The target is a pyridoxamine 5'-phosphate oxidase N-terminal domain-containing protein from Caryophanon.

Target sequence: MSTVQEKALTILQNERIGTLATVYDGKPYARYMTFHNEGFTLYTVTAKNTEKVHDLSQNPHTHILYGYENNGLLEEFLEIEANVTEYDDSTIKEQFVQQFRDDYFADPSEMLVLKITPTRMRIMNKSGNHQEEVPLP

Starting minibinder: MLTDKEKIRIAIKKVTMIYDIKAPSDEAFEKIVDVLEDGVNNGNFSEKEVFEALTGPRDKKRGEENIKKAVKSLKRAAEIIKKKR

In silico complex, binder last:
Amino acid sequence: MSTVQEKALTILQNERIGTLATVYDGKPYARYMTFHNEGFTLYTVTAKNTEKVHDLSQNPHTHILYGYENNGLLEEFLEIEANVTEYDDSTIKEQFVQQFRDDYFADPSEMLVLKITPTRMRIMNKSGNHQEEVPLP
Amino acid sequence: MLTDKEKIRIAIKKVTMIYDIKAPSDEAFEKIVDVLEDGVNNGNFSEKEVFEALTGPRDKKRGEENIKKAVKSLKRAAEIIKKKR
Repeated sequence: MSTVQEKALTILQNERIGTLATVYDGKPYARYMTFHNEGFTLYTVTAKNTEKVHDLSQNPHTHILYGYENNGLLEEFLEIEANVTEYDDSTIKEQFVQQFRDDYFADPSEMLVLKITPTRMRIMNKSGNHQEEVPLP
Repeated sequence: MLTDKEKIRIAIKKVTMIYDIKAPSDEAFEKIVDVLEDGVNNGNFSEKEVFEALTGPRDKKRGEENIKKAVKSLKRAAEIIKKKR
């Protein structure tokens, strides 16, 4: 694992909040989401029948600004281009069921887990003068 | 250790995020905090007041159902916070 990959994983593991972009009718929409990572893959939980879910069903491409709103200790954040799919793995979905109830106070049957598969990842700094491409496996 | 008010504020942000509800105004947000505090302290929870605070002067349809579900999630959050005191 390269030094750049280790740094990106540290940001993914330490930061949880990013923006999730969607496209509807040629127009962009974005909102903050809380993410969980497994390696370079991201997961997030959302309610069914939301605008983000509908938009992603029509256009699965997204862009995420990840970790910019951190606790202010790091100068660096991630820019992530990715595809989003509904997550159908019953083993990992069962692990998220408890989080649905404890973290979001919601009926798991009304929730979806979204799997976010990066196609490009870069480490950026907040001054805007440096960027590093993260090799993806 | 988070205070009850801090837990309440976090719950509101998490629930609005997951249901794709636009951020309420500062005034509406504090109204929701007050309702949840009453729920935590006294077991009172006005679903109507929370619904109205989360509903902008807007439409509609699918958004309205999600707001109703968000209200129920916030009521559950108040119950959980009360039980863990």

All structures and binding effects here are computed rather than measured, so read each as a prediction.

Would a mutant with p.Ile18Val, p.Tyr19Ser, p.Asp20Trp and p.Arg62Gln bind better or worse than the starting design?

Worse, by prediction, so the starting design remains the current lead. In binder helix 1, Ile18 rests against target Val45, Thr46 and Met111, and Tyr19 against target Ala47. The binder's loop residue Asp20 forms salt bridges with target Arg31 and Lys52, while its Arg62 only grazes the surface. The mutant cannot be placed reliably, but reduced packing and the missing charge are plausible causes.

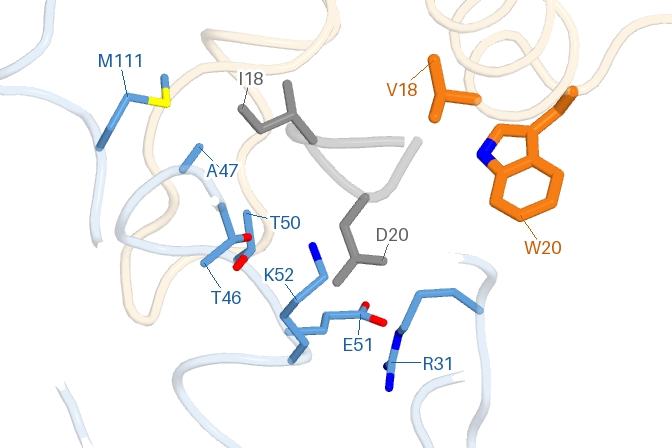
p.Asp20Trp and p.Ile18Val, laid onto the earlier pose, with old side chains gray, new ones orange and target residues, including Arg31, Thr46 and Lys52, blue. Only one of the repeated predictions is pictured each time, with dashes for its possible hydrogen bonds; some don't hold up in repeat predictions, and the text doesn't count them.

Compare the p.Tyr19Phe, p.Ala77Ile mutant with the current lead: which binds more tightly?

The current lead is predicted to, and it stays. Phenylalanine keeps the ring that lies against target Ala47 but lacks the hydroxyl, while isoleucine adds bulk at a helix 4 site with no steady target contact. With no dependable model of the complex, either could be responsible.

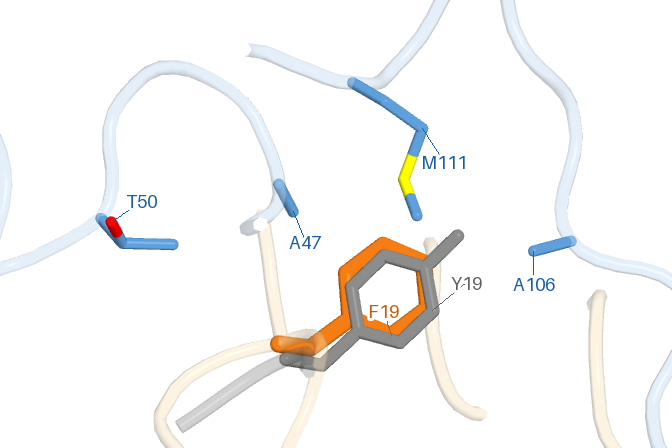
p.Tyr19Phe beside target Ala47, Thr50 and Met111.

If p.Tyr19Arg and p.Ile80Leu went into the binder, would the complex be more or less stable?

About equally stable in the model, so neither is kept. Binder Arg19 still lies against target Ala47 and adds a salt bridge to target Glu110, while Leu80 in binder helix 4 brushes target Asp103. Elsewhere the binder gains packing at Arg58 and loses some at Ile18 and Ser73, so the changes may cancel.

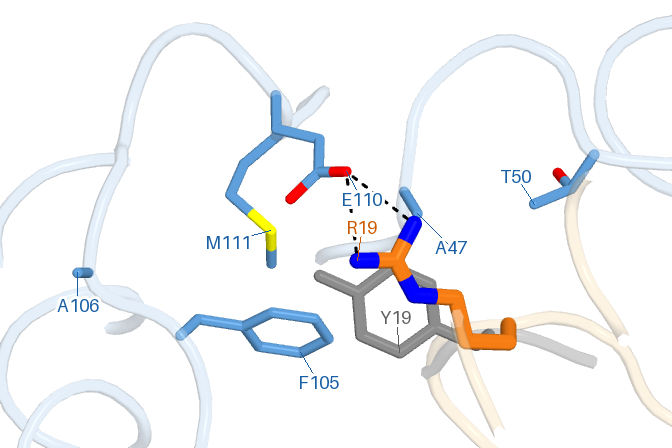
p.Tyr19Arg with target Ala47, Glu110 and Met111.

How do p.Asp20Gly and p.Ala77Gly affect binding?

Unfavourably: predicted binding suffers, and both are dropped. Glycine cannot replace binder Asp20's salt bridges to target Arg31 and Lys52, and a second glycine may loosen helix 4. The mutant's position on the target is uncertain, so both explanations are inferences.

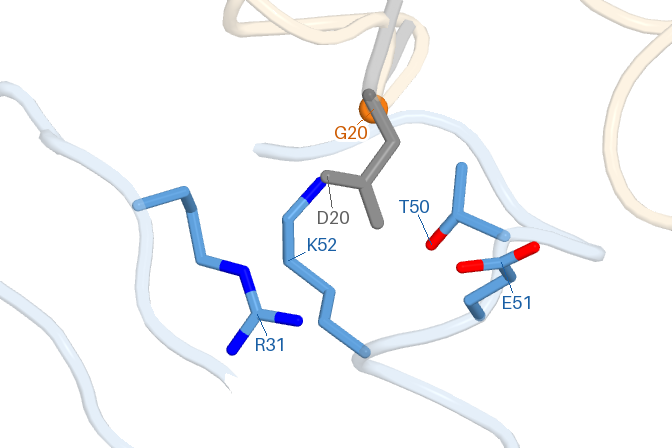
p.Asp20Gly with target Arg31, Thr50, Glu51 and Lys52.

Would the p.Lys14Arg, p.Tyr19Ile mutant bind better or worse than the current lead?

It is expected to bind worse, and is set aside. These helix 1 positions originally meet target Tyr104 and Ala47, respectively, and no trustworthy arrangement emerges for their replacements. Arginine preserves lysine's charge, whereas isoleucine lacks the reach and polar tip shared by tyrosine and the tolerated arginine at position 19, which may matter more.

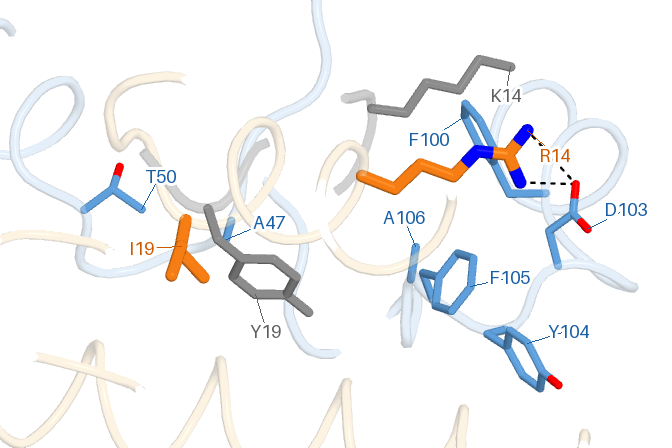
p.Tyr19Ile and p.Lys14Arg near target Ala47, Asp103 and Tyr104.

Which binds more tightly, the current lead or a mutant with p.Ala11Leu, p.Met17Asn, p.Tyr19Leu and p.Arg62Lys?

The prediction favors the current lead. Met17 in binder helix 1 nestles against target Tyr32 and Met33, a largely nonpolar patch that should suit a short, polar asparagine poorly. Binder position 19 also loses its polar tip. With four substitutions and no clear binding mode, blame cannot be assigned.

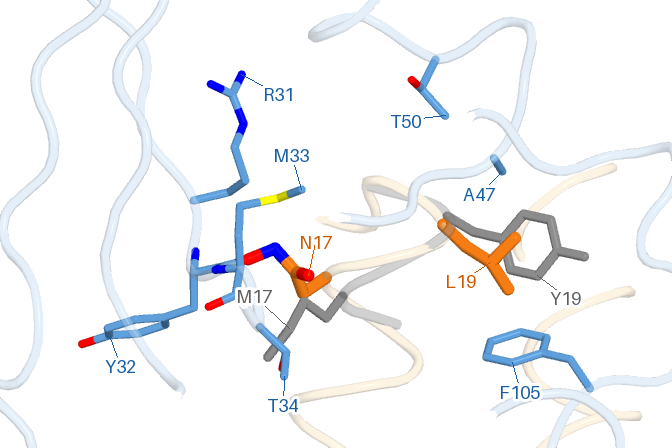
p.Met17Asn and p.Tyr19Leu with target Tyr32, Met33 and Ala47.

With p.Lys14Phe, p.Tyr19Val and p.Arg62Asn, would the complex be more or less stable?

Less stable, as computed, leaving the current lead unchanged. The binder loses two positive charges, one beside target Tyr104, and valine offers target Ala47 less surface than tyrosine does. The new contacts are too uncertain to show which loss matters.

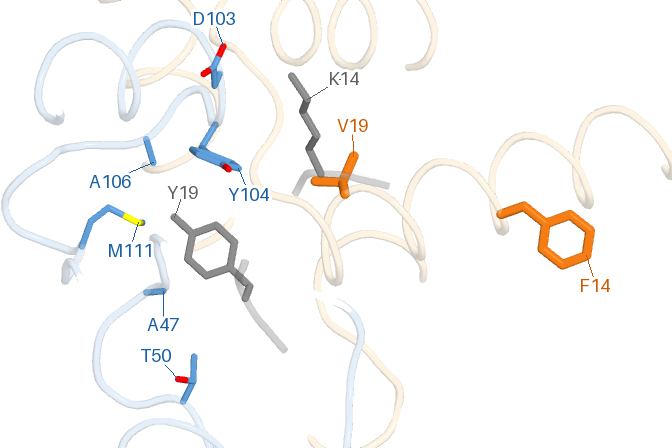
p.Lys14Phe and p.Tyr19Val, laid onto the earlier pose, near target Ala47 and Tyr104.

What is the effect of p.Ala11Ser and p.Lys69Leu on binding?

Neutral: predicted binding is about the same, and neither is retained. Ser11 in binder helix 1 only skims target Tyr104, and leucine in helix 4 removes a salt bridge to target Glu110. Binder Tyr19 now hydrogen-bonds to that glutamate, and binder Arg62 pairs with target Glu51, possibly compensating.

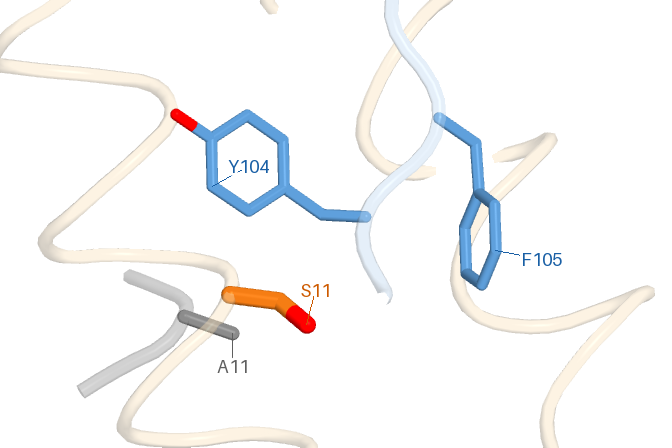
p.Ala11Ser beside target Tyr104 and Phe105.

Would a mutant carrying p.Met17Leu, p.Arg62Gln and p.Arg76Ala bind better or worse than the current lead?

Worse, the model suggests, so it is discarded. Both helix 4 arginines make only glancing contact beforehand, whereas binder Met17 presses on target Tyr32 and Met33. Branched leucine may fit there less well than flexible methionine, though no reliable structure confirms this and the arginine losses could contribute.

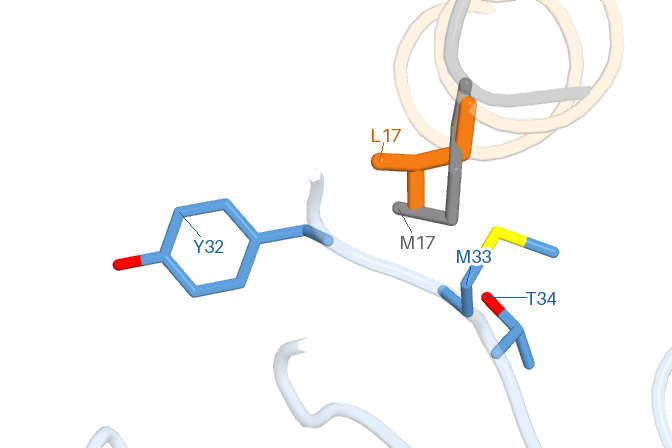
p.Met17Leu with target Tyr32, Met33 and Thr34.

Compare the p.Glu52Lys, p.Thr55Pro mutant with the current lead: which binds more tightly?

The mutant, by a large predicted margin, and it becomes the current lead. Neither binder position, 52 in helix 3 or 55 in the following loop, steadily touches the target before or after, so direct contacts do not explain the gain. Nearby, binder Arg58 gains packing against target Tyr24 and Tyr29 and a backbone hydrogen bond to target Glu51. Proline may stiffen the loop in a useful shape, but its effect cannot be separated from the charge reversal.

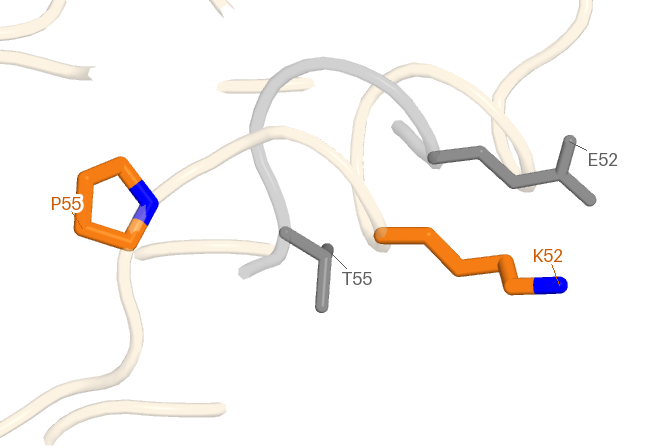
p.Glu52Lys and p.Thr55Pro, with no target residue close enough to draw.

If p.Ala11Leu, p.Asp20Asn and p.Arg76Ala went in, would the complex be more or less stable?

Far less stable, by prediction, so none carries forward. In the current lead, binder Ala11 and Arg76 both contact target Tyr104; leucine may crowd that ring, and alanine may fall short of it. Asparagine resembles binder Asp20 but lacks its charge for target Arg31 and Lys52. The mutant finds no convincing placement, leaving all three suspect.

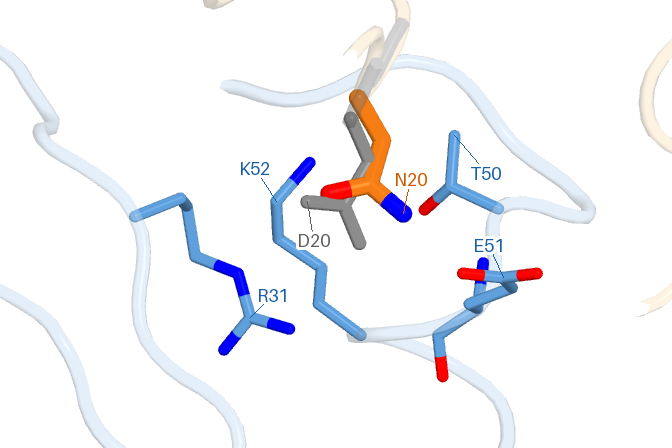
p.Asp20Asn among target Arg31, Thr50, Glu51 and Lys52.

How does binding respond to p.Val15Thr, p.Pro57His, p.Arg58Lys and p.Ser73Trp?

Very unfavourably: predicted binding falls sharply, and the current lead stands. Binder Arg58 lies against target Tyr24 and Tyr29 and pairs with target Asp55, roles lysine may fill poorly without a flat guanidinium group. Binder Val15 and Ser73 both touch target Phe105, where added polarity or bulk could also hurt. The mutant's own contacts remain unresolved.

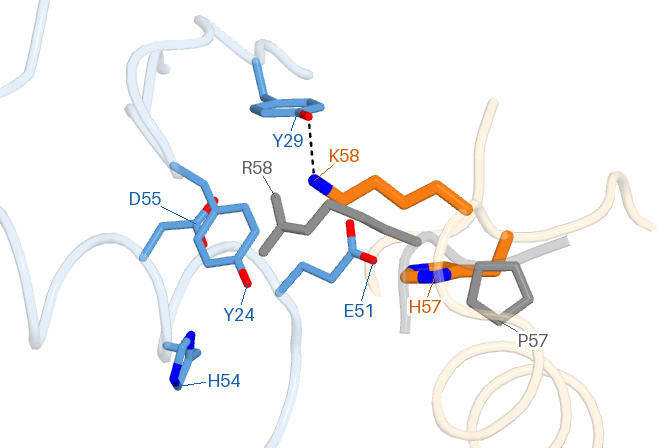
p.Arg58Lys and p.Pro57His near target Tyr24, Tyr29, Glu51 and Asp55.

Would the p.Val15Gln, p.Lys69Ile, p.Ser73Glu mutant bind better or worse than the current lead?

Far worse in the model, and it is not kept. Binder position 15, in helix 1, gives up its packing with target Tyr104 and Phe105. In helix 4, position 73 loses target Phe105 and position 69 its salt bridge to target Glu110. Losing that bridge is tolerated in an earlier mutant, so long polar side chains at the aromatic patch seem the likelier problem.

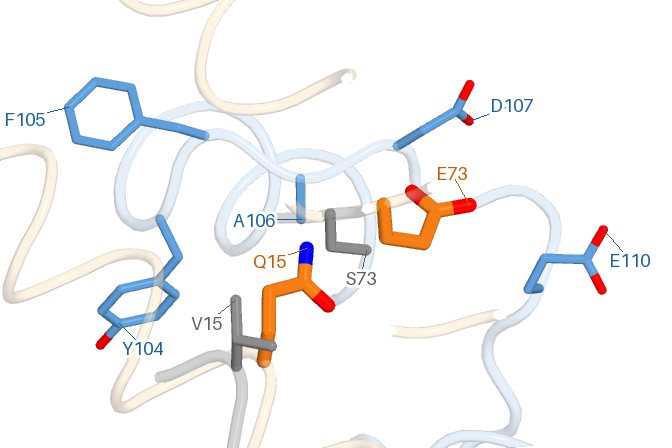
p.Ser73Glu and p.Val15Gln with target Tyr104, Phe105 and Asp107.

Which binds more tightly, the p.Val15Ile, p.Arg58Glu mutant or the current lead?

The current lead, by a wide computed margin. Binder Glu58 keeps none of arginine's steady contacts, plausibly because target Glu51 and Asp55 repel it. Binder Ile15, though still hydrophobic, loses target Tyr104 and only grazes target Phe105, so both substitutions may contribute.

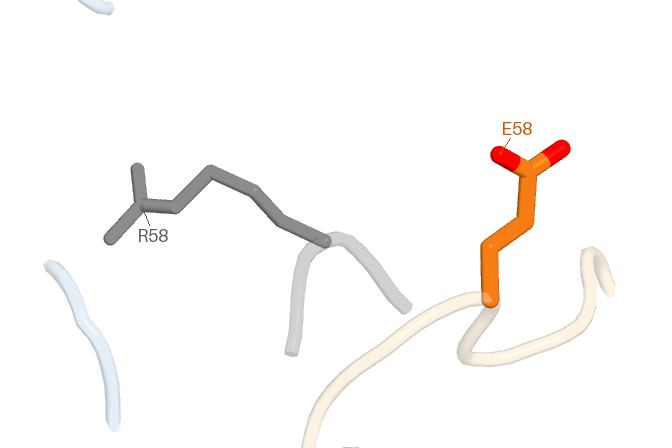
p.Arg58Glu, with the old binder laid onto the new pose and no target residue close enough to draw.

With p.Lys14Glu, p.Lys22Ser and p.Pro57Lys, would the complex be more or less stable?

More stable, as predicted, making this the current lead. Binder position 14 gives up a salt bridge to target Asp102, and loop position 22 has no steady contact either way. Binder Lys57 pairs with target Glu51, which proline merely brushes, although it also approaches positive target Arg31. Binder Arg58 and Asp59 gain a salt bridge and a backbone hydrogen bond, respectively, to the same glutamate, so a better-engaged loop may outweigh the losses.

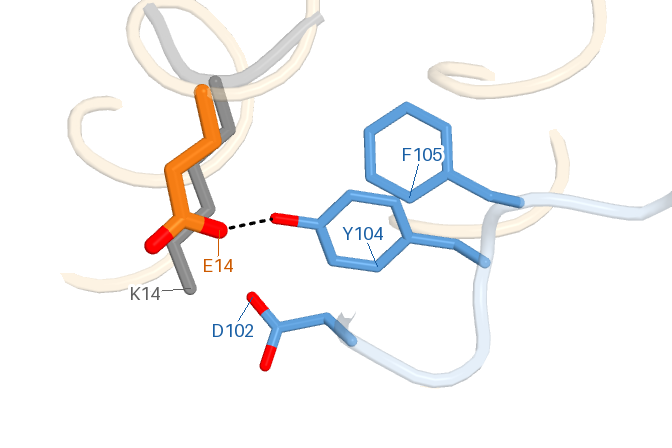
p.Lys14Glu beside target Asp102, Tyr104 and Phe105.

What do p.Ser22Lys, p.Lys57Gly, p.Arg62Leu and p.Ile80Leu do to binding?

They act favourably: predicted binding improves, and all four are kept. Restored binder Lys22 skims target Ala30, and binder Leu80 meets target Asp103 and Tyr104 as isoleucine does. Binder Gly57 loses the salt bridge to target Glu51, while binder Leu62 still touches target Asn49 but loses the hydrogen bond. These contacts do not explain the gain, though removing positive charge near target Arg31 might help.

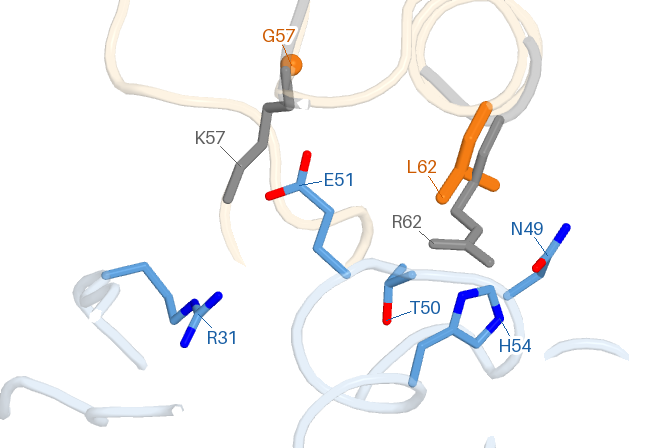
p.Arg62Leu and p.Lys57Gly near target Arg31, Asn49 and Glu51.

This mutant is the best overall and is predicted to bind far better than the starting design. It carries p.Lys14Glu, p.Glu52Lys, p.Thr55Pro, p.Pro57Gly, p.Arg62Leu and p.Ile80Leu.

Final sequence: MLTDKEKIRIAIKEVTMIYDIKAPSDEAFEKIVDVLEDGVNNGNFSEKEVFKALPGGRDKKLGEENIKKAVKSLKRAAELIKKKR

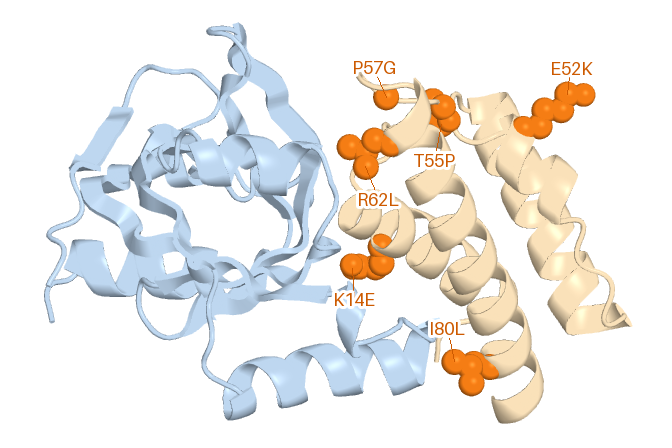
The final complex, with the target pale blue, the binder pale orange and side chains that differ from the start as orange spheres.

Against this target, the predictions favor hydrophobic anchors on binder helix 1: Met17 against target Tyr32 and Met33, Ile18 against target Thr46, Ala47 and Met111, and compact Ala11 and Val15 against target Tyr104. Binder position 19 appears to need a long side chain with a polar tip. Two charged loop residues look central: binder Asp20 beside target Arg31 and Lys52, and binder Arg58 among target Tyr24, Tyr29, Glu51 and Asp55. The binder's Lys52 and Pro55 are favored together, perhaps for positioning that arginine. Helix 4 covers target Tyr104 with Arg76, Ala77 and Leu80, while its salt bridge from Lys69 seems replaceable.

Because every mutant combines substitutions, individual preferences remain inferences. The predictions argue against removing the binder's negative charge at 20, replacing its Met17 or Arg58, putting short or purely hydrophobic side chains at 19, and pressing bulkier or more polar groups from positions 15 and 73 onto target Tyr104 and Phe105.